Designing a small helical binder for GET4

Guided entry of tail-anchored proteins factor 4 (GET4), here from a jawed vertebrate, poses a problem of burying grease without stranding charge. The site is a largely helical surface of leucine, phenylalanine and methionine side chains, bordered by polar and charged ones. A binder must cover the nonpolar part while compensating any polar group it takes away from water.

The target sequence is: RYMSQSKHAEARELMCSGALLFFSHGQQNSAADLSMLVLESLEKADVEVADELLENLAKLFSLMDPNSPERVAFVSRALKWSSGGSGRLGHPRLHQLLALTLWREQNYCESRYHFLHSADGEGCANMLVEYSTSRGFRSEVDMFVAQAVLQFLCLKNKSSASVVFTTYTQKHPSIEDGPPFVQPLLNFIWFLLLALDGGKLTVFTVLCEQ

The starting binder, a 64-residue miniprotein, is: MSEFLEQLKEILEEIFESGEKISEEQLEEFVELLTIQLESEGYSEEAIEKFIDDFIEFFNEMQQ

Computed backbone of the complex, before any changes:
Amino acid sequence: RYMSQSKHAEARELMCSGALLFFSHGQQNSAADLSMLVLESLEKADVEVADELLENLAKLFSLMDPNSPERVAFVSRALKWSSGGSGRLGHPRLHQLLALTLWREQNYCESRYHFLHSADGEGCANMLVEYSTSRGFRSEVDMFVAQAVLQFLCLKNKSSASVVFTTYTQKHPSIEDGPPFVQPLLNFIWFLLLALDGGKLTVFTVLCEQ
Amino acid sequence: MSEFLEQLKEILEEIFESGEKISEEQLEEFVELLTIQLESEGYSEEAIEKFIDDFIEFFNEMQQ
């Protein structure tokens, strides 16, 4: 019968609305408990992953106390559920929403982790520009993006690796020119990305000879 | 053009154009040159180590 799924969906919406109400009144423990029950309902009913469900989970996460062990447990289970048997550790869209929340909280290290798994190279670059300028990493500005490029490549995400490099080097106030760049490390990364993009090494050679 | 970039170009051309895997010895030699270059530019030992570890991981995955 179709009624049991509709009944579970109605109960989930009530629990989510209740959690939001408890959060609005500062009742963190009750809200976290209801948030976990929302997840339990999704897991037990074998609910198919959908964007609105991911957005609801990210909203609940954003309202939880950043220092609570309940938040850590919640996000771990939410990511596991969102994988939907894909073999990935969490749905890319959920990772993206988590990264934005963590960035808003100035938790740059965790935000970076989630951006890497979200395939959002542009968002990652924007966050890294703020991270590098606000935390005083001026002497290693080029290493900052170089590491992000390699990490996207290790995840076999060539597209996001290229996007994070292009966006970061165009937007960062301490990186004025390029390609070719004054910084040798940025030229190394640029050369690597050209080689991976169909062997456009001739362009690199011509530019470096000028 | 720096001698470092020329050696990188040669290695990448060997991999992408010939289809040949480079040996562990060739990779170690290149990584050593890369490390020396990064040290000369003044990056911290911790940053260099992380970058080199990621590069080796990526490179090994690229070759299979």

All structures and binding effects here are model predictions, not experimental findings.

Residues numbered above 100 belong to the target, and the rest to the binder. Initially, binder helix 1 lies along target Phe188, Phe191 and Leu201, while helix 3 runs from Met143 past Leu150 to Lys156. Helix 2 touches Pro184 and Phe188, and the following loop hydrogen-bonds to Glu140 and Asp142. Each variant is made from the running best, at first the starting design, and compared with it.

The thing to know about F4M with F30V is that the pair is predicted to weaken the interaction. Binder Phe4 in helix 1 rests against target Phe188, and Phe30 in helix 2 grazes it; neither replacement keeps a stable hold. Binder Leu5 and Leu8 also lose contacts. Removing aromatic surface around Phe188 plausibly costs more than the new contacts at Leu12 and Leu38 repay.

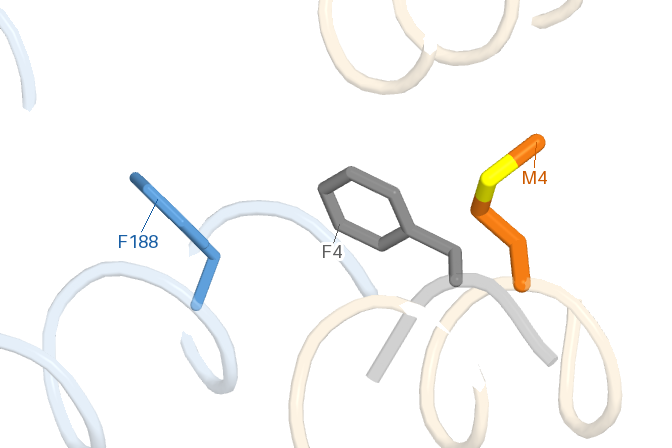
F4M beside target Phe188, with the old side chain gray, the new one orange and target residues blue. Throughout, dashed lines are the polar contacts of just the one model drawn; a bond that most other predictions lack is treated as absent in the text.

What F4N, L12P and F58M do to predicted binding is reduce it sharply, leaving no reliable placement for the binder. Previously, Phe4 meets target Phe188, Leu12 skims Phe191, and Phe58 in helix 3 covers Leu153, Leu192 and Leu196. Proline lacks the backbone NH a helix needs, so it may disrupt helix 1, although two aromatic rings disappear as well.

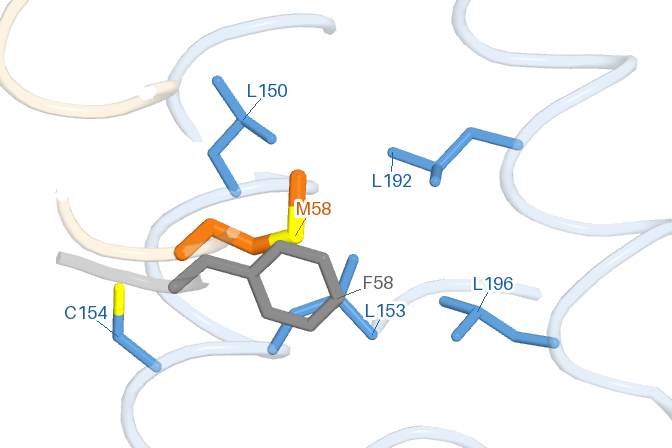
F58M among target Leu150, Leu153, Leu192 and Leu196.

With L34F, K50I and F51L, the binder may well bind far less avidly, and the model cannot settle on a complex. Beforehand, binder Leu34 touches target Phe188, Lys50 brushes Gln147 and Gln151, and Phe51 fills a nonpolar patch including Met143, Leu150 and Ile189. Redistributing bulk between helices 2 and 3 could upset their fit, but no single mutation can be blamed.

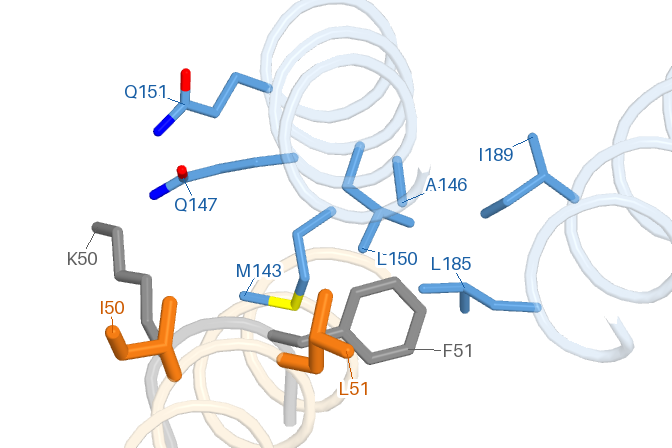
F51L and K50I near target Met143, Gln147, Leu150 and Gln151.

The binder is next changed by K9E and Q37D. What follows is severe predicted impairment, with no trustworthy bound arrangement. Binder Lys9 lies against target Phe191 and Thr205, whereas Gln37 in helix 2 has no lasting partner. Glutamate may sit poorly beside that aromatic ring, and both mutations make an already acidic binder more negative.

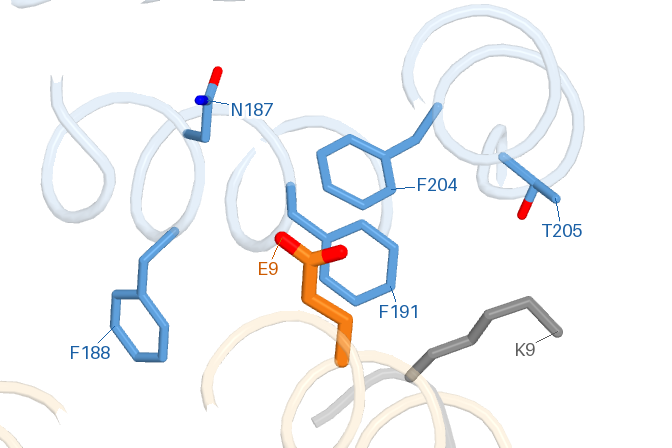
K9E near target Phe191 and Thr205, with the variant laid onto the earlier design's pose.

The variant carrying L12I, E41D and D54Q is classed as strongly affinity-reducing in the prediction. Yet Ile12 meets target Phe191 and Ala195 more fully than leucine does, Asp41 keeps Pro184, and Gln54 adds Gln151 to its Leu150 contact. The contacts do not explain the loss. Isoleucine and aspartate generally favor helices less than the residues they replace, which might contribute.

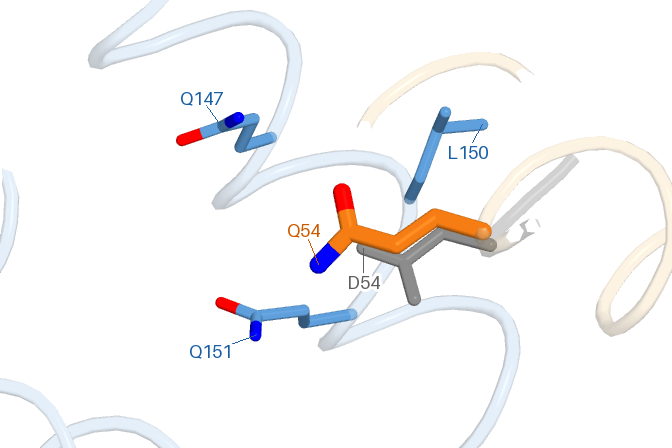
D54Q beside target Gln147, Leu150 and Gln151.

The main point about F30Y with F58L is that the modelled interaction weakens greatly. Tyr30 loses the light touch on target Phe188, and Leu58 keeps Leu153 and Leu192 but no longer reaches Leu196. Helix 1 also rearranges its contacts, with Phe4 leaving Phe188 for Pro184. A smaller side chain at 58 may leave the leucine cluster incompletely covered.

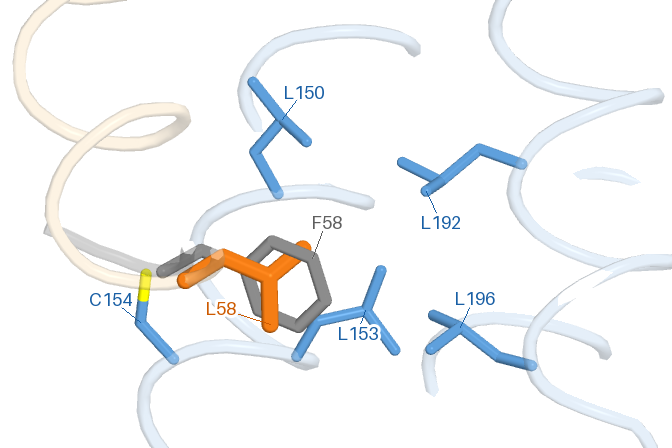
F58L against target Leu153, Leu192 and Leu196.

The effect of L12R, L34R and F51Y on computed binding is a steep reduction, and the binder's position becomes uncertain. The original residues all face nonpolar target surface: Leu12 near Phe191, Leu34 at Phe188, and Phe51 in the patch around Leu150. Burying two charges and a hydroxyl there would probably be expensive.

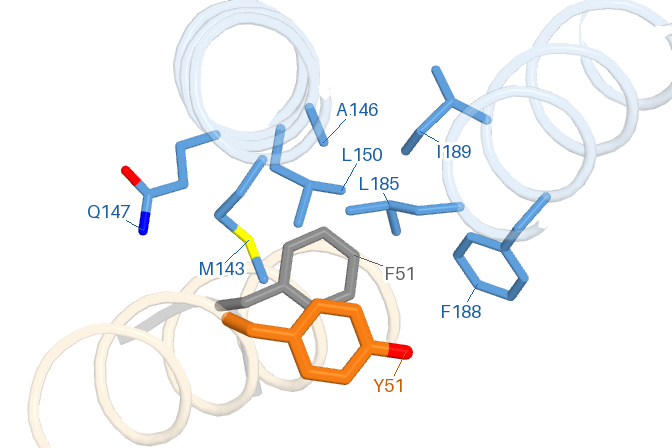
F51Y near target Met143, Leu150 and Ile189, with the variant laid onto the earlier design's pose.

Given L5F, F16V and D54L, the binder is expected to bind more avidly. Position 5 moves from target Phe204 to Pro184 and Phe188, while Val16 gives up phenylalanine's contacts with Ala195 and Leu196. Leu54 spans Gln147, Leu150 and Gln151, where aspartate meets only Leu150. Replacing a carboxylate beside leucine with hydrocarbon seems favorable, though the credit cannot be divided. This variant becomes the running best.

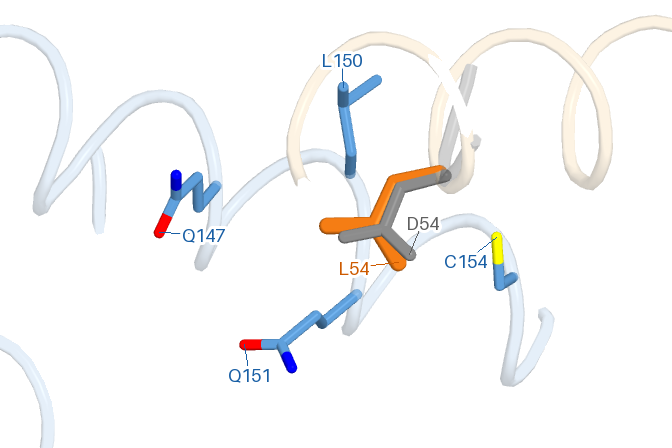
D54L among target Gln147, Leu150 and Gln151.

F30N and E61D come next, and what follows for predicted binding is essentially no net effect. Asn30 loses target Phe188, and the shorter Asp61, near the end of helix 3, gives up the salt bridge to Lys156. Neither interaction appears essential in this background, perhaps because both are peripheral. The running best stays.

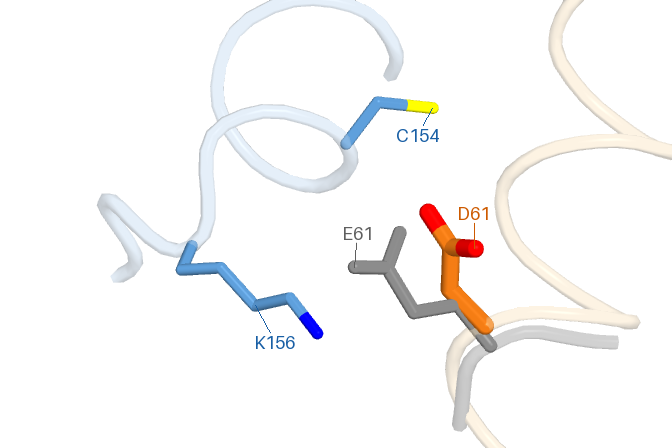
E61D beside target Cys154 and Lys156.

For K9E, E41T and F51Y, the predicted classification is strongly affinity-reducing, with no dependable docking. In the running best, Lys9 touches target Phe191, Glu41 touches Pro184, and Phe51 reaches Leu185 and Ile189. Both K9E and F51Y have now appeared twice in poorly ranked variants. That suggests these surfaces dislike an added acid or hydroxyl, although neither mutation is tested alone.

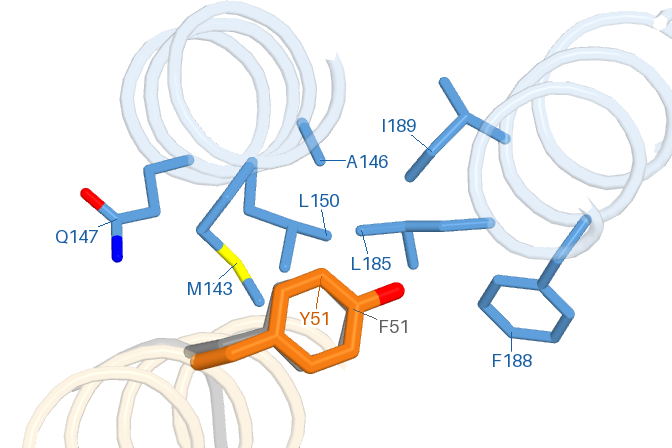
F51Y among target Met143, Leu150, Leu185 and Ile189.

What matters about E13R with L38K is that the predicted interaction becomes much weaker. Binder Glu13 lies against target Leu201, whereas Arg13 only grazes Phe204 and Cys208. Lys38 loses leucine's slight contact with Leu185, and binder Tyr43 leaves Leu185 too. A charge at 38 may disturb this nonpolar corner, despite added hydrogen bonding from Ser44 to target Glu140.

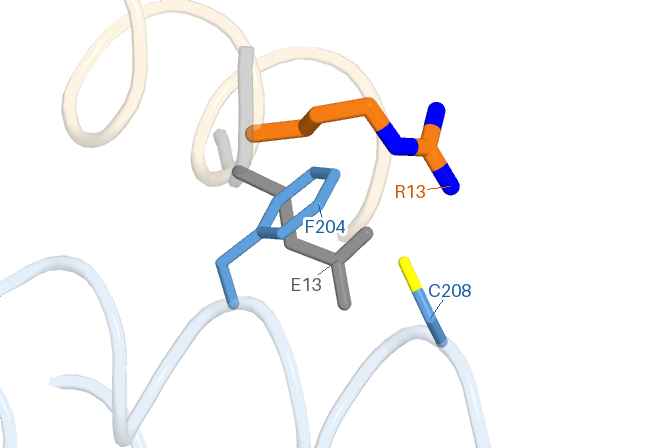
E13R near target Phe204 and Cys208, with the old binder laid onto the new pose.

What F5L, V16T and A47L do to modelled binding is reduce it. Leu5 keeps target Phe188 but trades Pro184 for Phe191 and Phe204, and Thr16, like valine, finds no consistent partner. At the start of helix 3, Leu47 keeps Met143 and reaches Glu140 but loses alanine's backbone hydrogen bond to Gln147. Its bulk may hold the helix away.

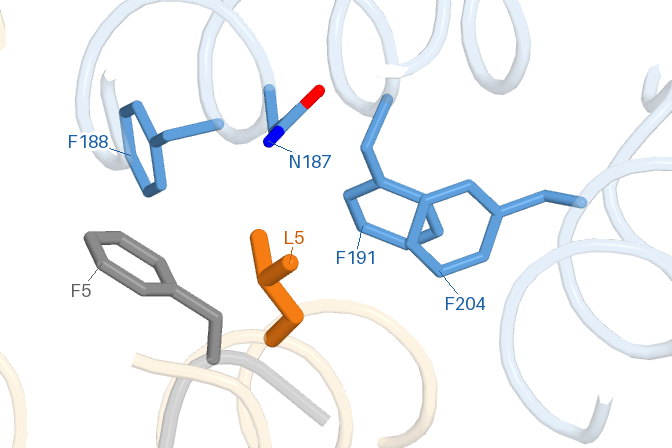
F5L near target Phe188, Phe191 and Phe204, with the old binder laid onto the new pose.

With L8A and F51L, the model expects the binder to bind far more avidly. Ala8 still touches target Phe188. Leu51 keeps Met143, Ala146, Gln147 and Leu150 while releasing Leu185 and Ile189. Binder Phe55 takes up Leu192 as Phe58 leaves it, and Tyr43 and Ser44 engage Glu140 further. Smaller side chains may let the helices seat better. Since F51L also appears in the poor variant with L34F and K50I, its surroundings seem to matter. This becomes the running best.

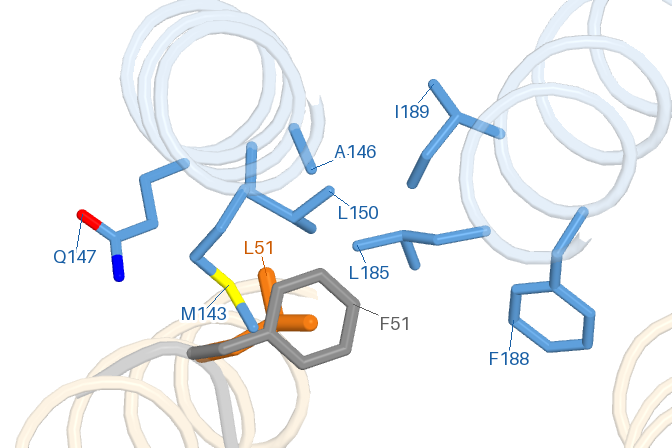
F51L among target Met143, Ala146, Gln147 and Leu150.

The binder is then changed by L34E, S44A and L54F. Predicted binding is badly impaired, and no convincing complex emerges. Glu34 introduces charge where leucine skims target Phe188, and Ala44 lacks the hydroxyl that bonds to Glu140. Phe54 may be too large where leucine fits against Gln147, Leu150 and Gln151. Any of these could be responsible.

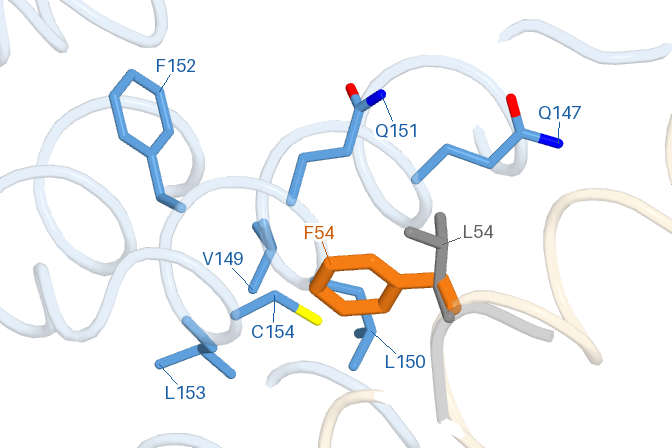
L54F near target Gln147, Leu150 and Gln151, with the variant laid onto the earlier design's pose.

The K9A and A47S variant is classed as affinity-enhancing by the model. Ala9 retains target Phe188 and Phe191 and adds Leu201, while binder Met1 gains Asn187, Phe188 and Phe204. Ser47 preserves the Met143 contact and the backbone bond to Gln147, and adds a hydrogen bond to Glu140. A closer approach by helix 1 and a well-partnered hydroxyl could both help. This becomes the running best.

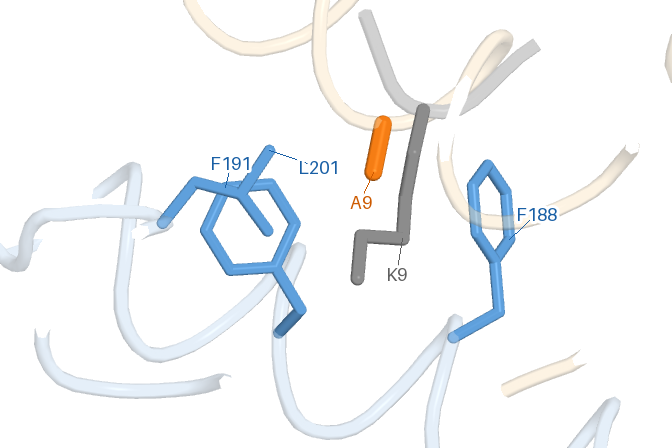
K9A beside target Phe188, Phe191 and Leu201.

The thing to know about V16A with F58Y is that the interaction is predicted to weaken greatly. Position 16, which by now touches target Leu196, shifts to Ala195 and Leu201. Tyr58 keeps Leu153 and Leu196 but exchanges Leu150 for Cys154, and binder Met1 loses its new contacts. The hydroxyl may suit the leucine cluster poorly, though V16A could share the blame.

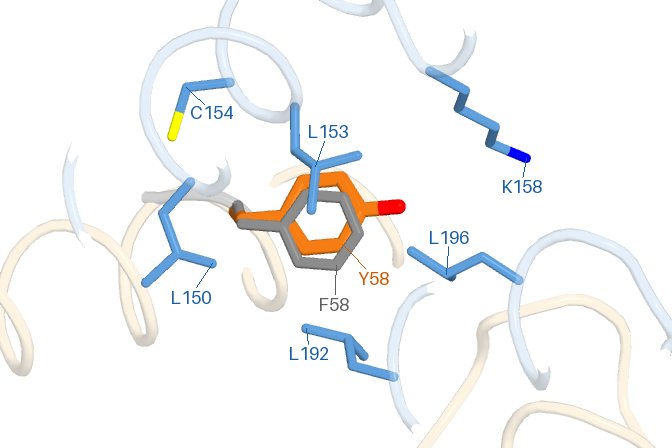
F58Y among target Leu150, Leu153, Cys154 and Leu196.

The best design overall is the K9A and A47S variant, which also carries L5F, L8A, F16V, F51L and D54L. It ranks far above the start in predicted binding, with a confidently modelled interface.

Its sequence is: MSEFFEQAAEILEEIVESGEKISEEQLEEFVELLTIQLESEGYSEESIEKLIDLFIEFFNEMQQ

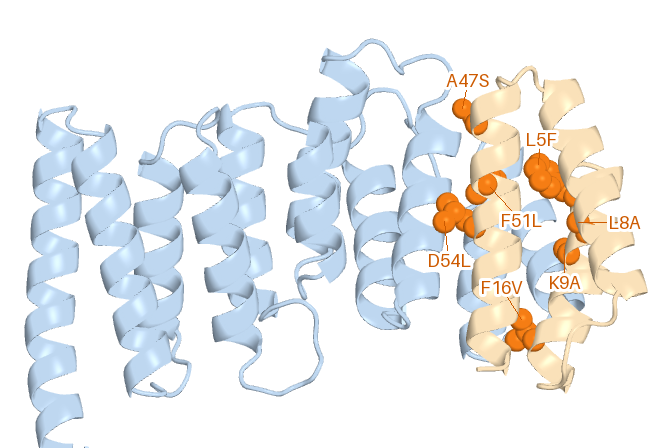
The final complex, with the target pale blue, the binder pale orange and side chains that differ from the start as orange spheres.

The predictions favor nonpolar side chains of carefully matched size, although each preference is inferred from combined mutations. On binder helix 1, they favor Phe5 against target Pro184 and Phe188, small alanines at 8 and 9 beside Phe188, and Leu12 and Glu13 along Phe191. On helix 3, they favor leucines at 51 and 54 along target Gln147, with Phe55 and Phe58 covering the leucine cluster from Leu150 to Leu196. At the acidic rim, binder Tyr43, Ser44 and Ser47 supply hydrogen bonds to target Asp142 and Glu140. The salt bridge to target Lys156 looks dispensable.

The predictions argue against proline within helix 1, glutamate at binder position 9, charge in place of Leu12, Leu34 or Leu38, extra bulk at 47 or 54, tyrosine at 51, and replacing Phe58. They favor hydroxyls where the target offers a polar partner, and snug hydrocarbon surface across the middle.